# Mutating a nanobody against a Campylobacterales monooxygenase

An aspartate projects from a helix of the target, an antibiotic biosynthesis monooxygenase from Campylobacterales, and the starting nanobody gathers its CDR2 loop around it. All structures and outcomes here are computed rather than measured, so real binding may differ.

Target: MEITKKVVFIAKDDCVQELKDLLITMVAASRAEAGCSLYNIYQLTEKPTEFTVLETWENADFLKAHGQSDHYNHYKANFEQYTADKYKDDMTILA

Starting nanobody: QVQLVESGGGLVQAGGSLRLSCAASGSISNILLMGWYRQAPGKERELVAAITSRGLALYADSVKGRFTISRDNAKNTVYLQMNSLKPEDTAVYYCNFLVLREVGGGSEEDEYWGKGTPVTVSS

Here is the predicted structure of the unmutated complex.
């Protein structure tokens, strides 16, 4: 069962570039994982402190493997110092 | 036409060192991420190291402390210093550039891969 997630990050006011930099390290490595069909990161044009990650995994096992990856562990160990708030939503692909 | 050209691979004894480099042929700007990946026969391509334009580096656990990634933004070149090489480091090494291109109303990305440079570490 394919899994699509939206993850939103709100940077601390003085950490926008640091959070941006950290999230960028995830892109190519996540796309290279087996089972990754989408991994894109966006910064809101009029709210530059806000970032959105859209990601799609072919099934739950691939998503679990992503959460055990070296790049995920690096991100996980570092993001909280730059992040004021984070939330995520599961989504259904319509088109 | 942008092409990435890797160099510096070859045959080396275990415990030895190699330095890989990768440069863009052609005009390219706004490179967000430069990286090195490797693929051994019968295995999937895996991340080795990546570095952002601000110098934040990420390493696979298997190479931490032995490999160092660096980039020269003026030359659009990425380097991988590989020390204390082990037979399990034997693979074809590929460079990857993630480039942001501005278009009307936003941005689009382009992703470039090199053709690869083989590294063989003999025991």
């Amino acid at each position: 069962m394919e899994i699509t997630k939206k993850v939103v990050f709100i940077a601390k006011d003085d950490c926008v570039q640091e959070l941006k930099d950290l999230l960028i390290t995830m892109v190519a490595a996540s796309r290279a994982e087996a089972g990754c069909s989408l991994y894109n990161i966006y910064q809101l044009t009029e709210k530059p402190t806000e970032f959105t990650v859209l990601e799609t995994w072919e099934n739950a096992d691939f998503l679990k493997a992503h959460g055990q990856s070296d790049h995920y562990n690096h991100y996980k160990a570092n993001f909280e110092q730059y992040t004021a708030d984070k939330y995520k939503d599961d989504m259904t692909i319509l088109a | 036409q942008v092409q990435l050209v890797e160099s510096g691979g070859g045959l080396v004894q275990a415990g030895g060192s190699l330095r890989l480099s990768c440069a863009a042929s052609g005009s390219i700007s706004n490179i967000l991420l430069m990286g090195w990946y490797r693929q051994a026969p019968g295995k999937e391509r895996e991340l080795v190291a990546a570095i952002t334009s601000r110098g934040l580096a990420l390493y696979a656990d298997s190479v931490k402390g032995r490999f160092t990634i660096s980039r020269d933004n003026a030359k659009n070149t990425v380097y991988l210093q590989m020390n204390s090489l082990k037979p399990e480091d034997t693979a074809v090494y590929y460079c990857n550039f993630l480039v942001l291109r501005e278009v009307g109303g936003g941005s689009e990305e382009d992703e470039y891969w090199g053709k690869g440079t083989p590294v063989t570490v003999s025991s």

Numbering is sequential along each chain and follows no antibody scheme. The aspartate is target D21, met by binder T52, R54 and L56. Further along, the target presents I24, T25, V27, A28 and A29, a largely nonpolar stretch, followed by the charged R31. Another helical segment contributes D70, H71 and H74. Each step mutates the incumbent, meaning the best design so far.

## Step 1: L98->I

Binder L98, in CDR3, rests against target V27. When L98->I is introduced, predicted binding weakens, so leucine stays. Isoleucine keeps V27 and also reaches target A28, so the contacts alone do not explain the loss. Branching nearer the backbone may fit less comfortably here.

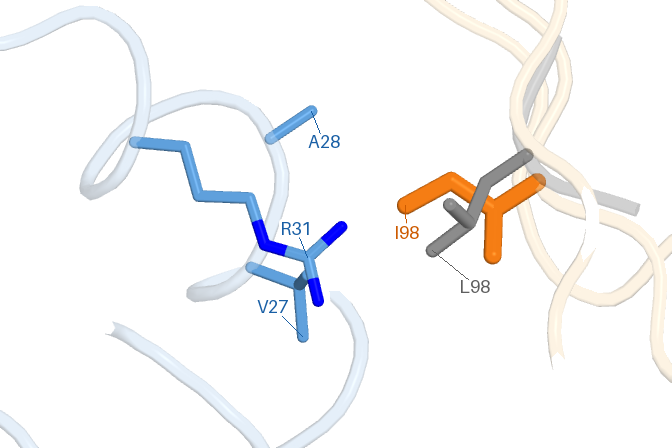
L98->I, with the old side chain in gray, the new one in orange, and target V27, A28 and R31 in blue. Only one of the repeated predictions is pictured each time, with dashes for its possible hydrogen bonds; some don't hold up in repeat predictions, and the text doesn't count them.

## Step 2: T52->Y/L98->M

Binder T52 hydrogen-bonds to target D21, while L98 touches target V27. T52->Y/L98->M pushes predicted binding sharply downward and is discarded. The variant cannot be placed reliably on the target. Tyrosine may be too bulky for threonine's spot, although methionine could also contribute.

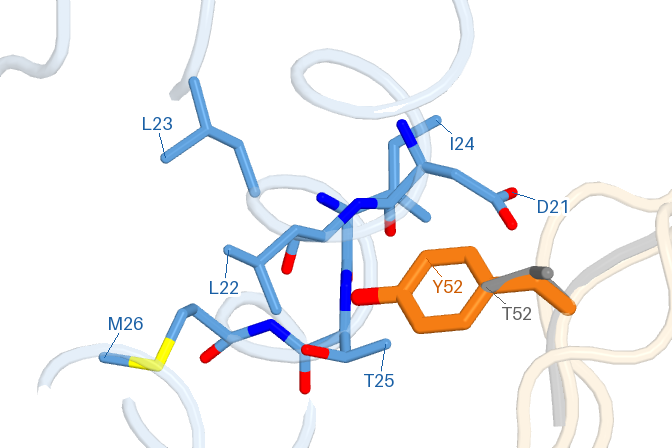
T52->Y, overlaid on the incumbent's pose, near target D21, I24 and T25.

## Step 3: L33->T/L58->I

Binder L33, in CDR1, contacts target I24 and T25, and L58, in CDR2, contacts target H71 and H74. With L33->T/L58->I, the modelled complex seems more tightly bound, and both mutations enter the incumbent.

T33 keeps only I24, while I58 lies against T25 and H74. Position 58 thus picks up the contact that position 33 gives up. This may be a snugger arrangement, but neither mutation can be credited separately.

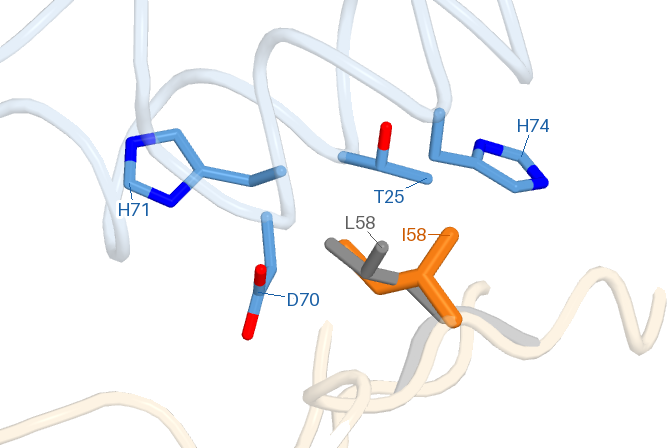
L58->I among target T25, D70, H71 and H74.

## Step 4: L32->D/Y59->N

Binder L32 leans on target I24, and Y59 only grazes target D70. When L32->D/Y59->N is introduced, predicted binding weakens greatly, and the incumbent stands. No dependable binding geometry emerges. Placing a carboxylate against nonpolar I24 is a plausible cause, though the loss of tyrosine may matter too.

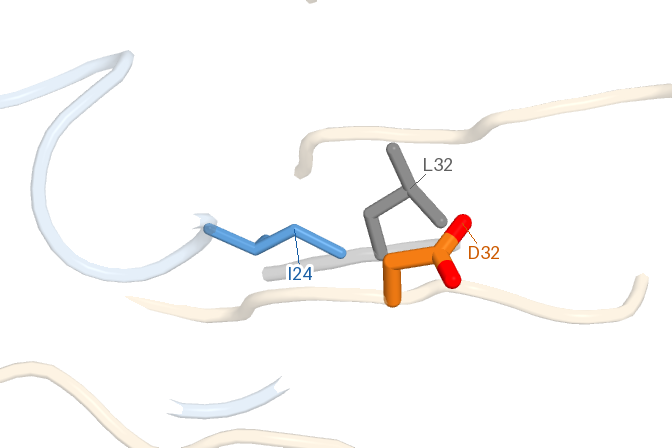
L32->D beside target I24.

## Step 5: L56->T/I58->S

Binder L56 covers target D21, L22 and T25, and I58 meets target T25 and H74. L56->T/I58->S drives computed binding far downward and is dropped. The nanobody's position becomes uncertain. Making both side chains smaller and more polar probably removes much of the hydrophobic surface that seats CDR2.

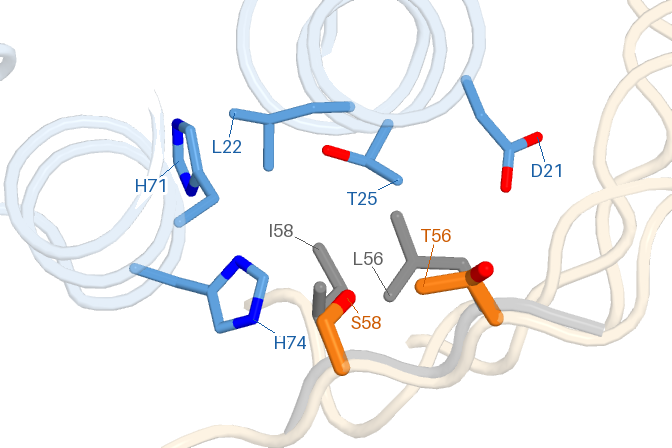
L56->T/I58->S, overlaid on the incumbent's pose, with target D21, L22, T25, H71 and H74.

## Step 6: L100->Q/E108->T

Neither L100 nor E108, both in the binder's CDR3, touches the target consistently. With L100->Q/E108->T, the predicted complex seems more tightly bound, and the pair is carried forward. The new residues make no lasting contact either, which leaves the gain unexplained. An indirect effect on loop shape or charge is possible.

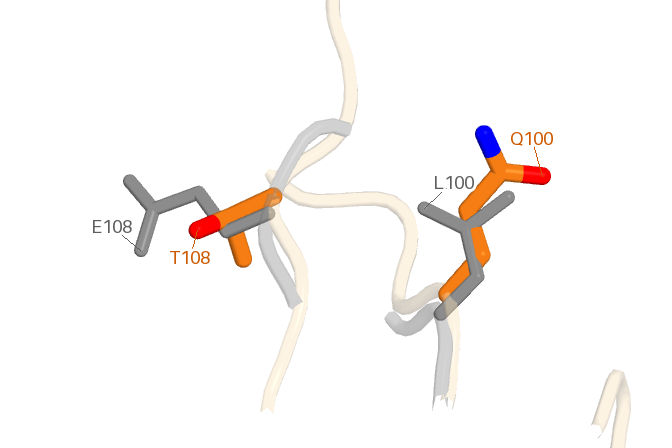
L100->Q/E108->T, with no target residue near enough to be drawn.

## Step 7: T52->H/I58->N

Binder T52 supplies a hydrogen bond to target D21, and I58 sits against target T25 and H74. Introducing T52->H/I58->N weakens expected binding severely, so neither is kept. There is no trustworthy pose to inspect. Histidine may not reproduce threonine's compact bonding geometry, and asparagine puts a polar amide where hydrocarbon was packed.

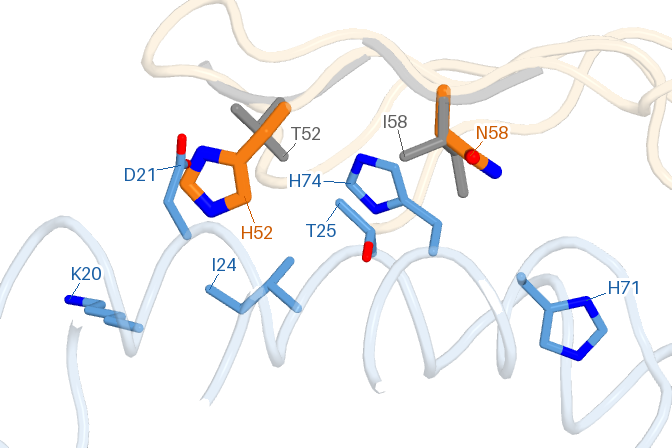
T52->H/I58->N, overlaid on the incumbent's pose, near target D21, T25, H71 and H74.

## Step 8: L98->K

Binder L98 makes a nonpolar contact with target V27. On its own, L98->K pushes predicted binding steeply downward, and leucine remains. The variant finds no convincing placement. Lysine's charge would probably lose favorable contact with water beside V27, and nearby target R31 may repel it.

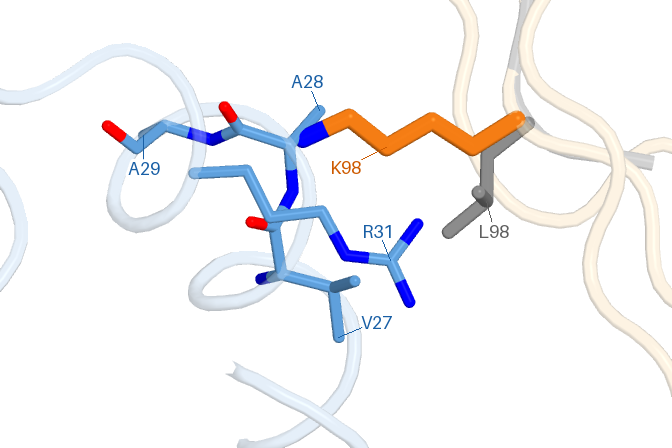
L98->K, overlaid on the incumbent's pose, with target V27, A28, A29 and R31.

## Step 9: E109->D

Binder E109, in CDR3, forms a salt bridge with target R31. With E109->D, the modelled complex seems more tightly bound, and this variant becomes the incumbent.

D109 preserves the salt bridge, while binder Y37 stops packing against target A28. Aspartate carries the same charge on a side chain one carbon shorter, so it may pair with R31 while giving up less freedom of movement.

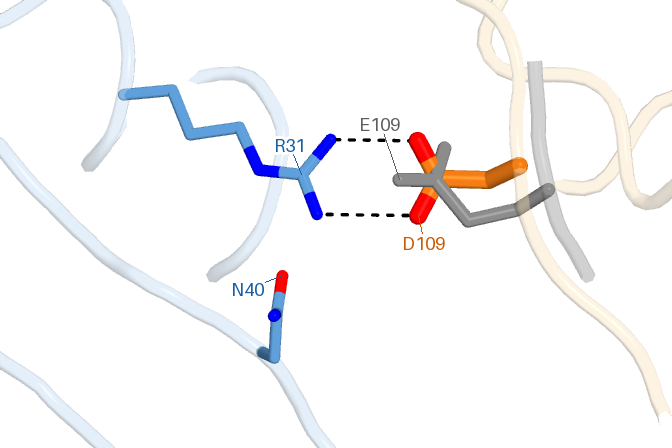
E109->D with target R31 and N40.

## Step 10: I58->V/N96->Q

In the current incumbent, binder I58 touches target H71 as well as T25 and H74, and N96 just brushes target A28. When I58->V/N96->Q is introduced, predicted binding is essentially unchanged, and the incumbent is retained.

Both replacements keep their predecessors' contacts, although binder R45 loses target A32. Valine is nonpolar and branched like isoleucine, which seems sufficient in this pairing.

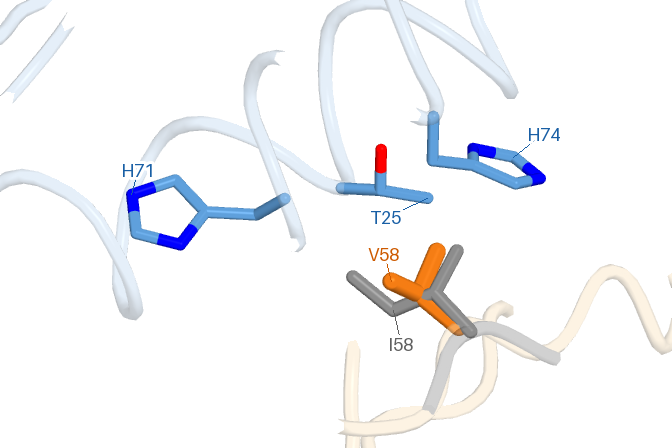
I58->V against target T25, H71 and H74.

## Step 11: R54->S

Binder R54 makes a salt bridge with target E18 and lies against D21. Basically, R54->S moves computed binding neither up nor down, so arginine stays.

S54 hydrogen-bonds to D21, perhaps offsetting the lost bridge. Elsewhere, binder D110 replaces D109 as a partner of target R31, and binder R101 brings a like charge near that arginine. Different polar networks can apparently serve about equally well.

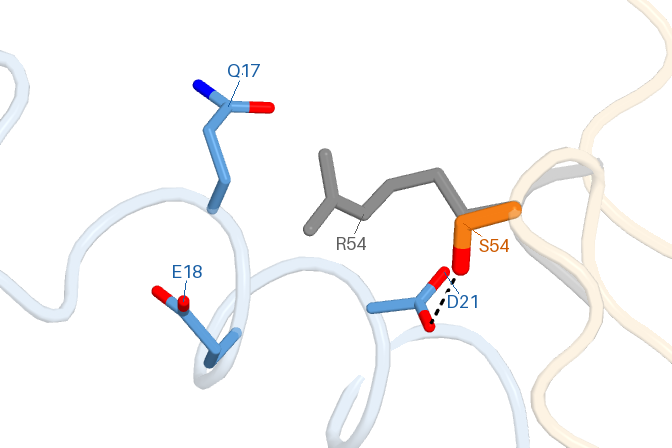
R54->S near target Q17, E18 and D21.

## Step 12: I58->N/E111->D

Binder I58 nestles among target T25, H71 and H74, while E111 pairs its charge with target R31. With I58->N/E111->D, the predicted complex seems far more loosely bound, and both are rejected. No reliable arrangement is found. Asparagine at 58 is shared with step 7, which makes it a suspect, but it is not tested alone in either case.

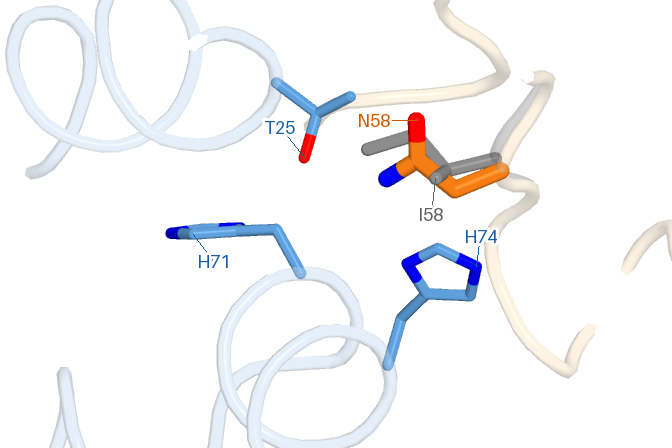
I58->N beside target T25, H71 and H74.

## Step 13: I58->A

This mutation trims binder I58, the partner of target T25, H71 and H74, to a methyl side chain. When I58->A is introduced, predicted binding is greatly weakened, and isoleucine is kept.

A58 reaches only H74. Binder L56 also loses target T25, and R45 loses target A32. New contacts from binder Y37 to target A28 and binder A60 to target D70 do not compensate. Nonpolar bulk at 58 appears necessary to span the two helical segments.

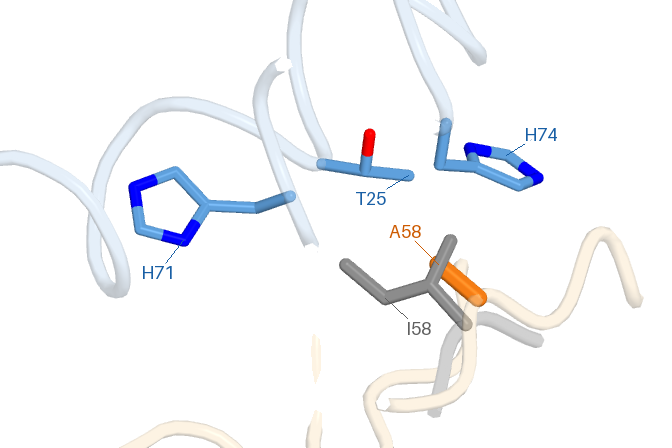
I58->A with target T25, H71 and H74.

## Step 14: T52->R/D109->H

Binder T52 hydrogen-bonds to target D21, and D109 bridges to target R31. T52->R/D109->H sends expected binding far downward, leaving the incumbent in place. The pose is too uncertain to assign contacts. Arginine complements D21 in charge but may be too long for this position, while histidine removes a negative charge facing R31.

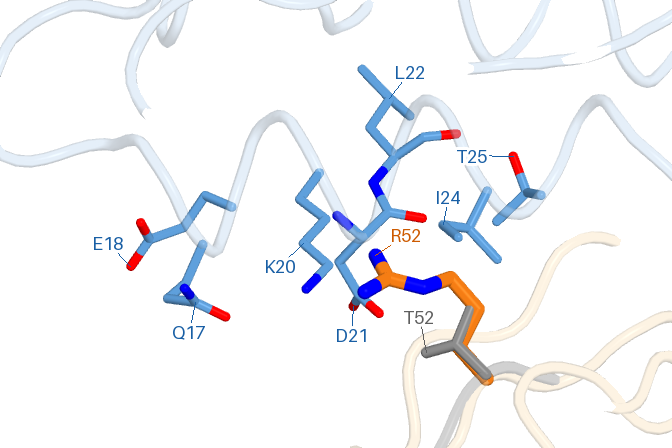
T52->R, overlaid on the incumbent's pose, near target E18, K20, D21 and I24.

## Step 15: T52->R/N96->Y

Binder T52 sits directly on target D21, whereas N96 scarcely reaches target A28. With T52->R/N96->Y, the modelled complex seems much looser, and the pair is set aside. Again no pose can be trusted. Large replacements at 52 repeatedly accompany steep losses, suggesting crowding, though each comes with a second mutation.

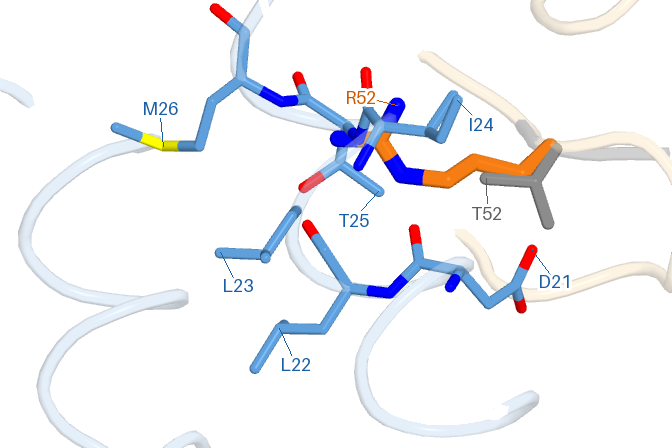
T52->R, overlaid on the incumbent's pose, with target D21, L22, I24 and T25.

## Step 16: Y59->H/L98->I

Binder Y59 skims target D70, and L98 contacts target V27. When Y59->H/L98->I is introduced, computed binding weakens, and neither is adopted. H59 has no consistent partner, I98 touches V27 and A28, and binder Y37 regains target A28. The result echoes step 1, so isoleucine could account for it.

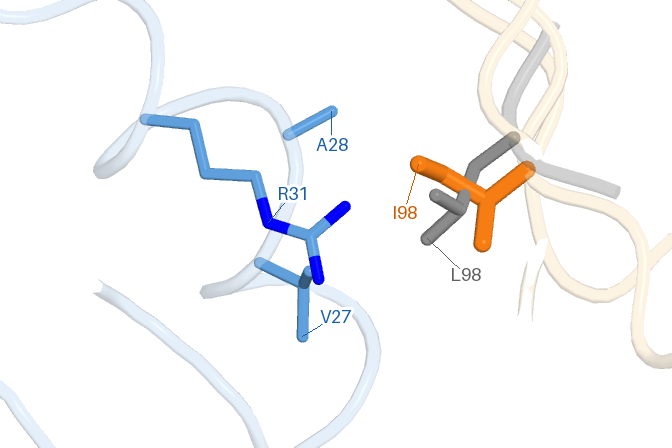
L98->I near target V27, A28 and R31.

## Step 17: N96->E/L98->S

Binder N96 lies at the edge of target A28, with L98 against target V27. N96->E/L98->S pushes predicted binding strongly downward, and the incumbent holds.

Both new residues merely graze A28, and the V27 contact disappears. The binder also loses T52's hydrogen bond to D21, D109's bridge to R31 and R45's contact with A32. In exchange, its Y37 meets A28, T52 meets I24 and R54 bridges to D21. Losing the leucine, adding a charge, or both may shift the whole interface.

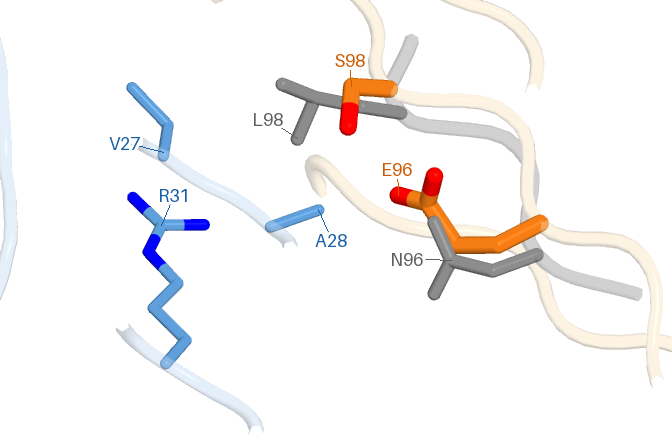
N96->E/L98->S with target V27, A28 and R31.

## Step 18: L98->D

Here an acid replaces binder L98, the neighbor of target V27. With L98->D, the computed complex seems far more loosely bound, so leucine is retained. The nanobody has no well-defined placement. Together with the lysine result, this suggests that the patch disfavors charge of either sign, even with target R31 nearby.

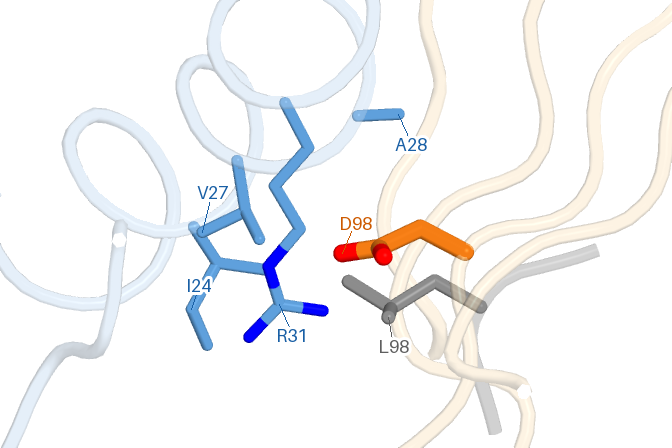
L98->D among target I24, V27, A28 and R31.

## The final design

The best design is the incumbent from step 9, carrying L33->T/L58->I/L100->Q/E108->T/E109->D. It is predicted to bind far better than the starting nanobody, with a confidently modelled interface.

Final nanobody: QVQLVESGGGLVQAGGSLRLSCAASGSISNILTMGWYRQAPGKERELVAAITSRGLAIYADSVKGRFTISRDNAKNTVYLQMNSLKPEDTAVYYCNFLVQREVGGGSTDDEYWGKGTPVTVSS

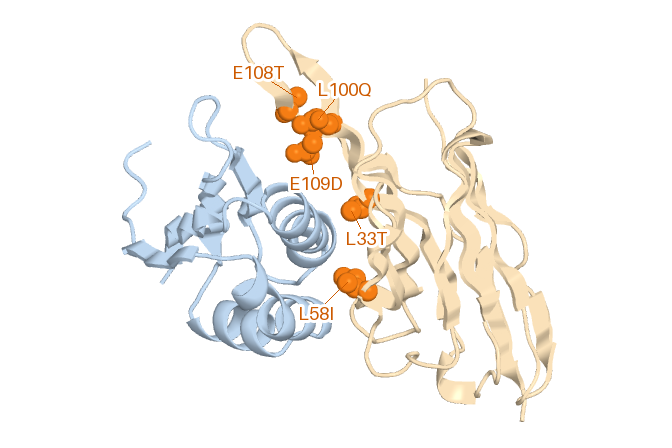
The final complex, with the target in pale blue, the binder in pale orange and the side chains that differ from the start as orange spheres.

## What this target wants from a binder

The predictions favor medium-sized nonpolar side chains along the target's helices. The clearest cases are binder position 98, where leucine meets target V27 and even isoleucine does worse, and position 58, where isoleucine or probably valine spans target T25, H71 and H74. Binder L32 and L56 appear to play similar roles, on evidence from paired mutations. Framework residues Y37, R45 and D61 also make contact but are untested.

Among polar contacts, the predictions favor a compact hydrogen-bond donor, threonine, at binder 52 facing target D21. They also favor acidic CDR3 residues facing target R31, with aspartate preferred to glutamate at 109 and E111 alongside it. Binder position 54 is more forgiving and accepts arginine or serine.

The changes to avoid are charge at 98 and truncation to alanine at 58. With less certainty, so are polar residues at 56 or 58, an acid at 32 and bulk at 52. An added contact does not by itself signal a predicted gain, whereas a small adjustment that preserves the chemistry of an existing one can bring one.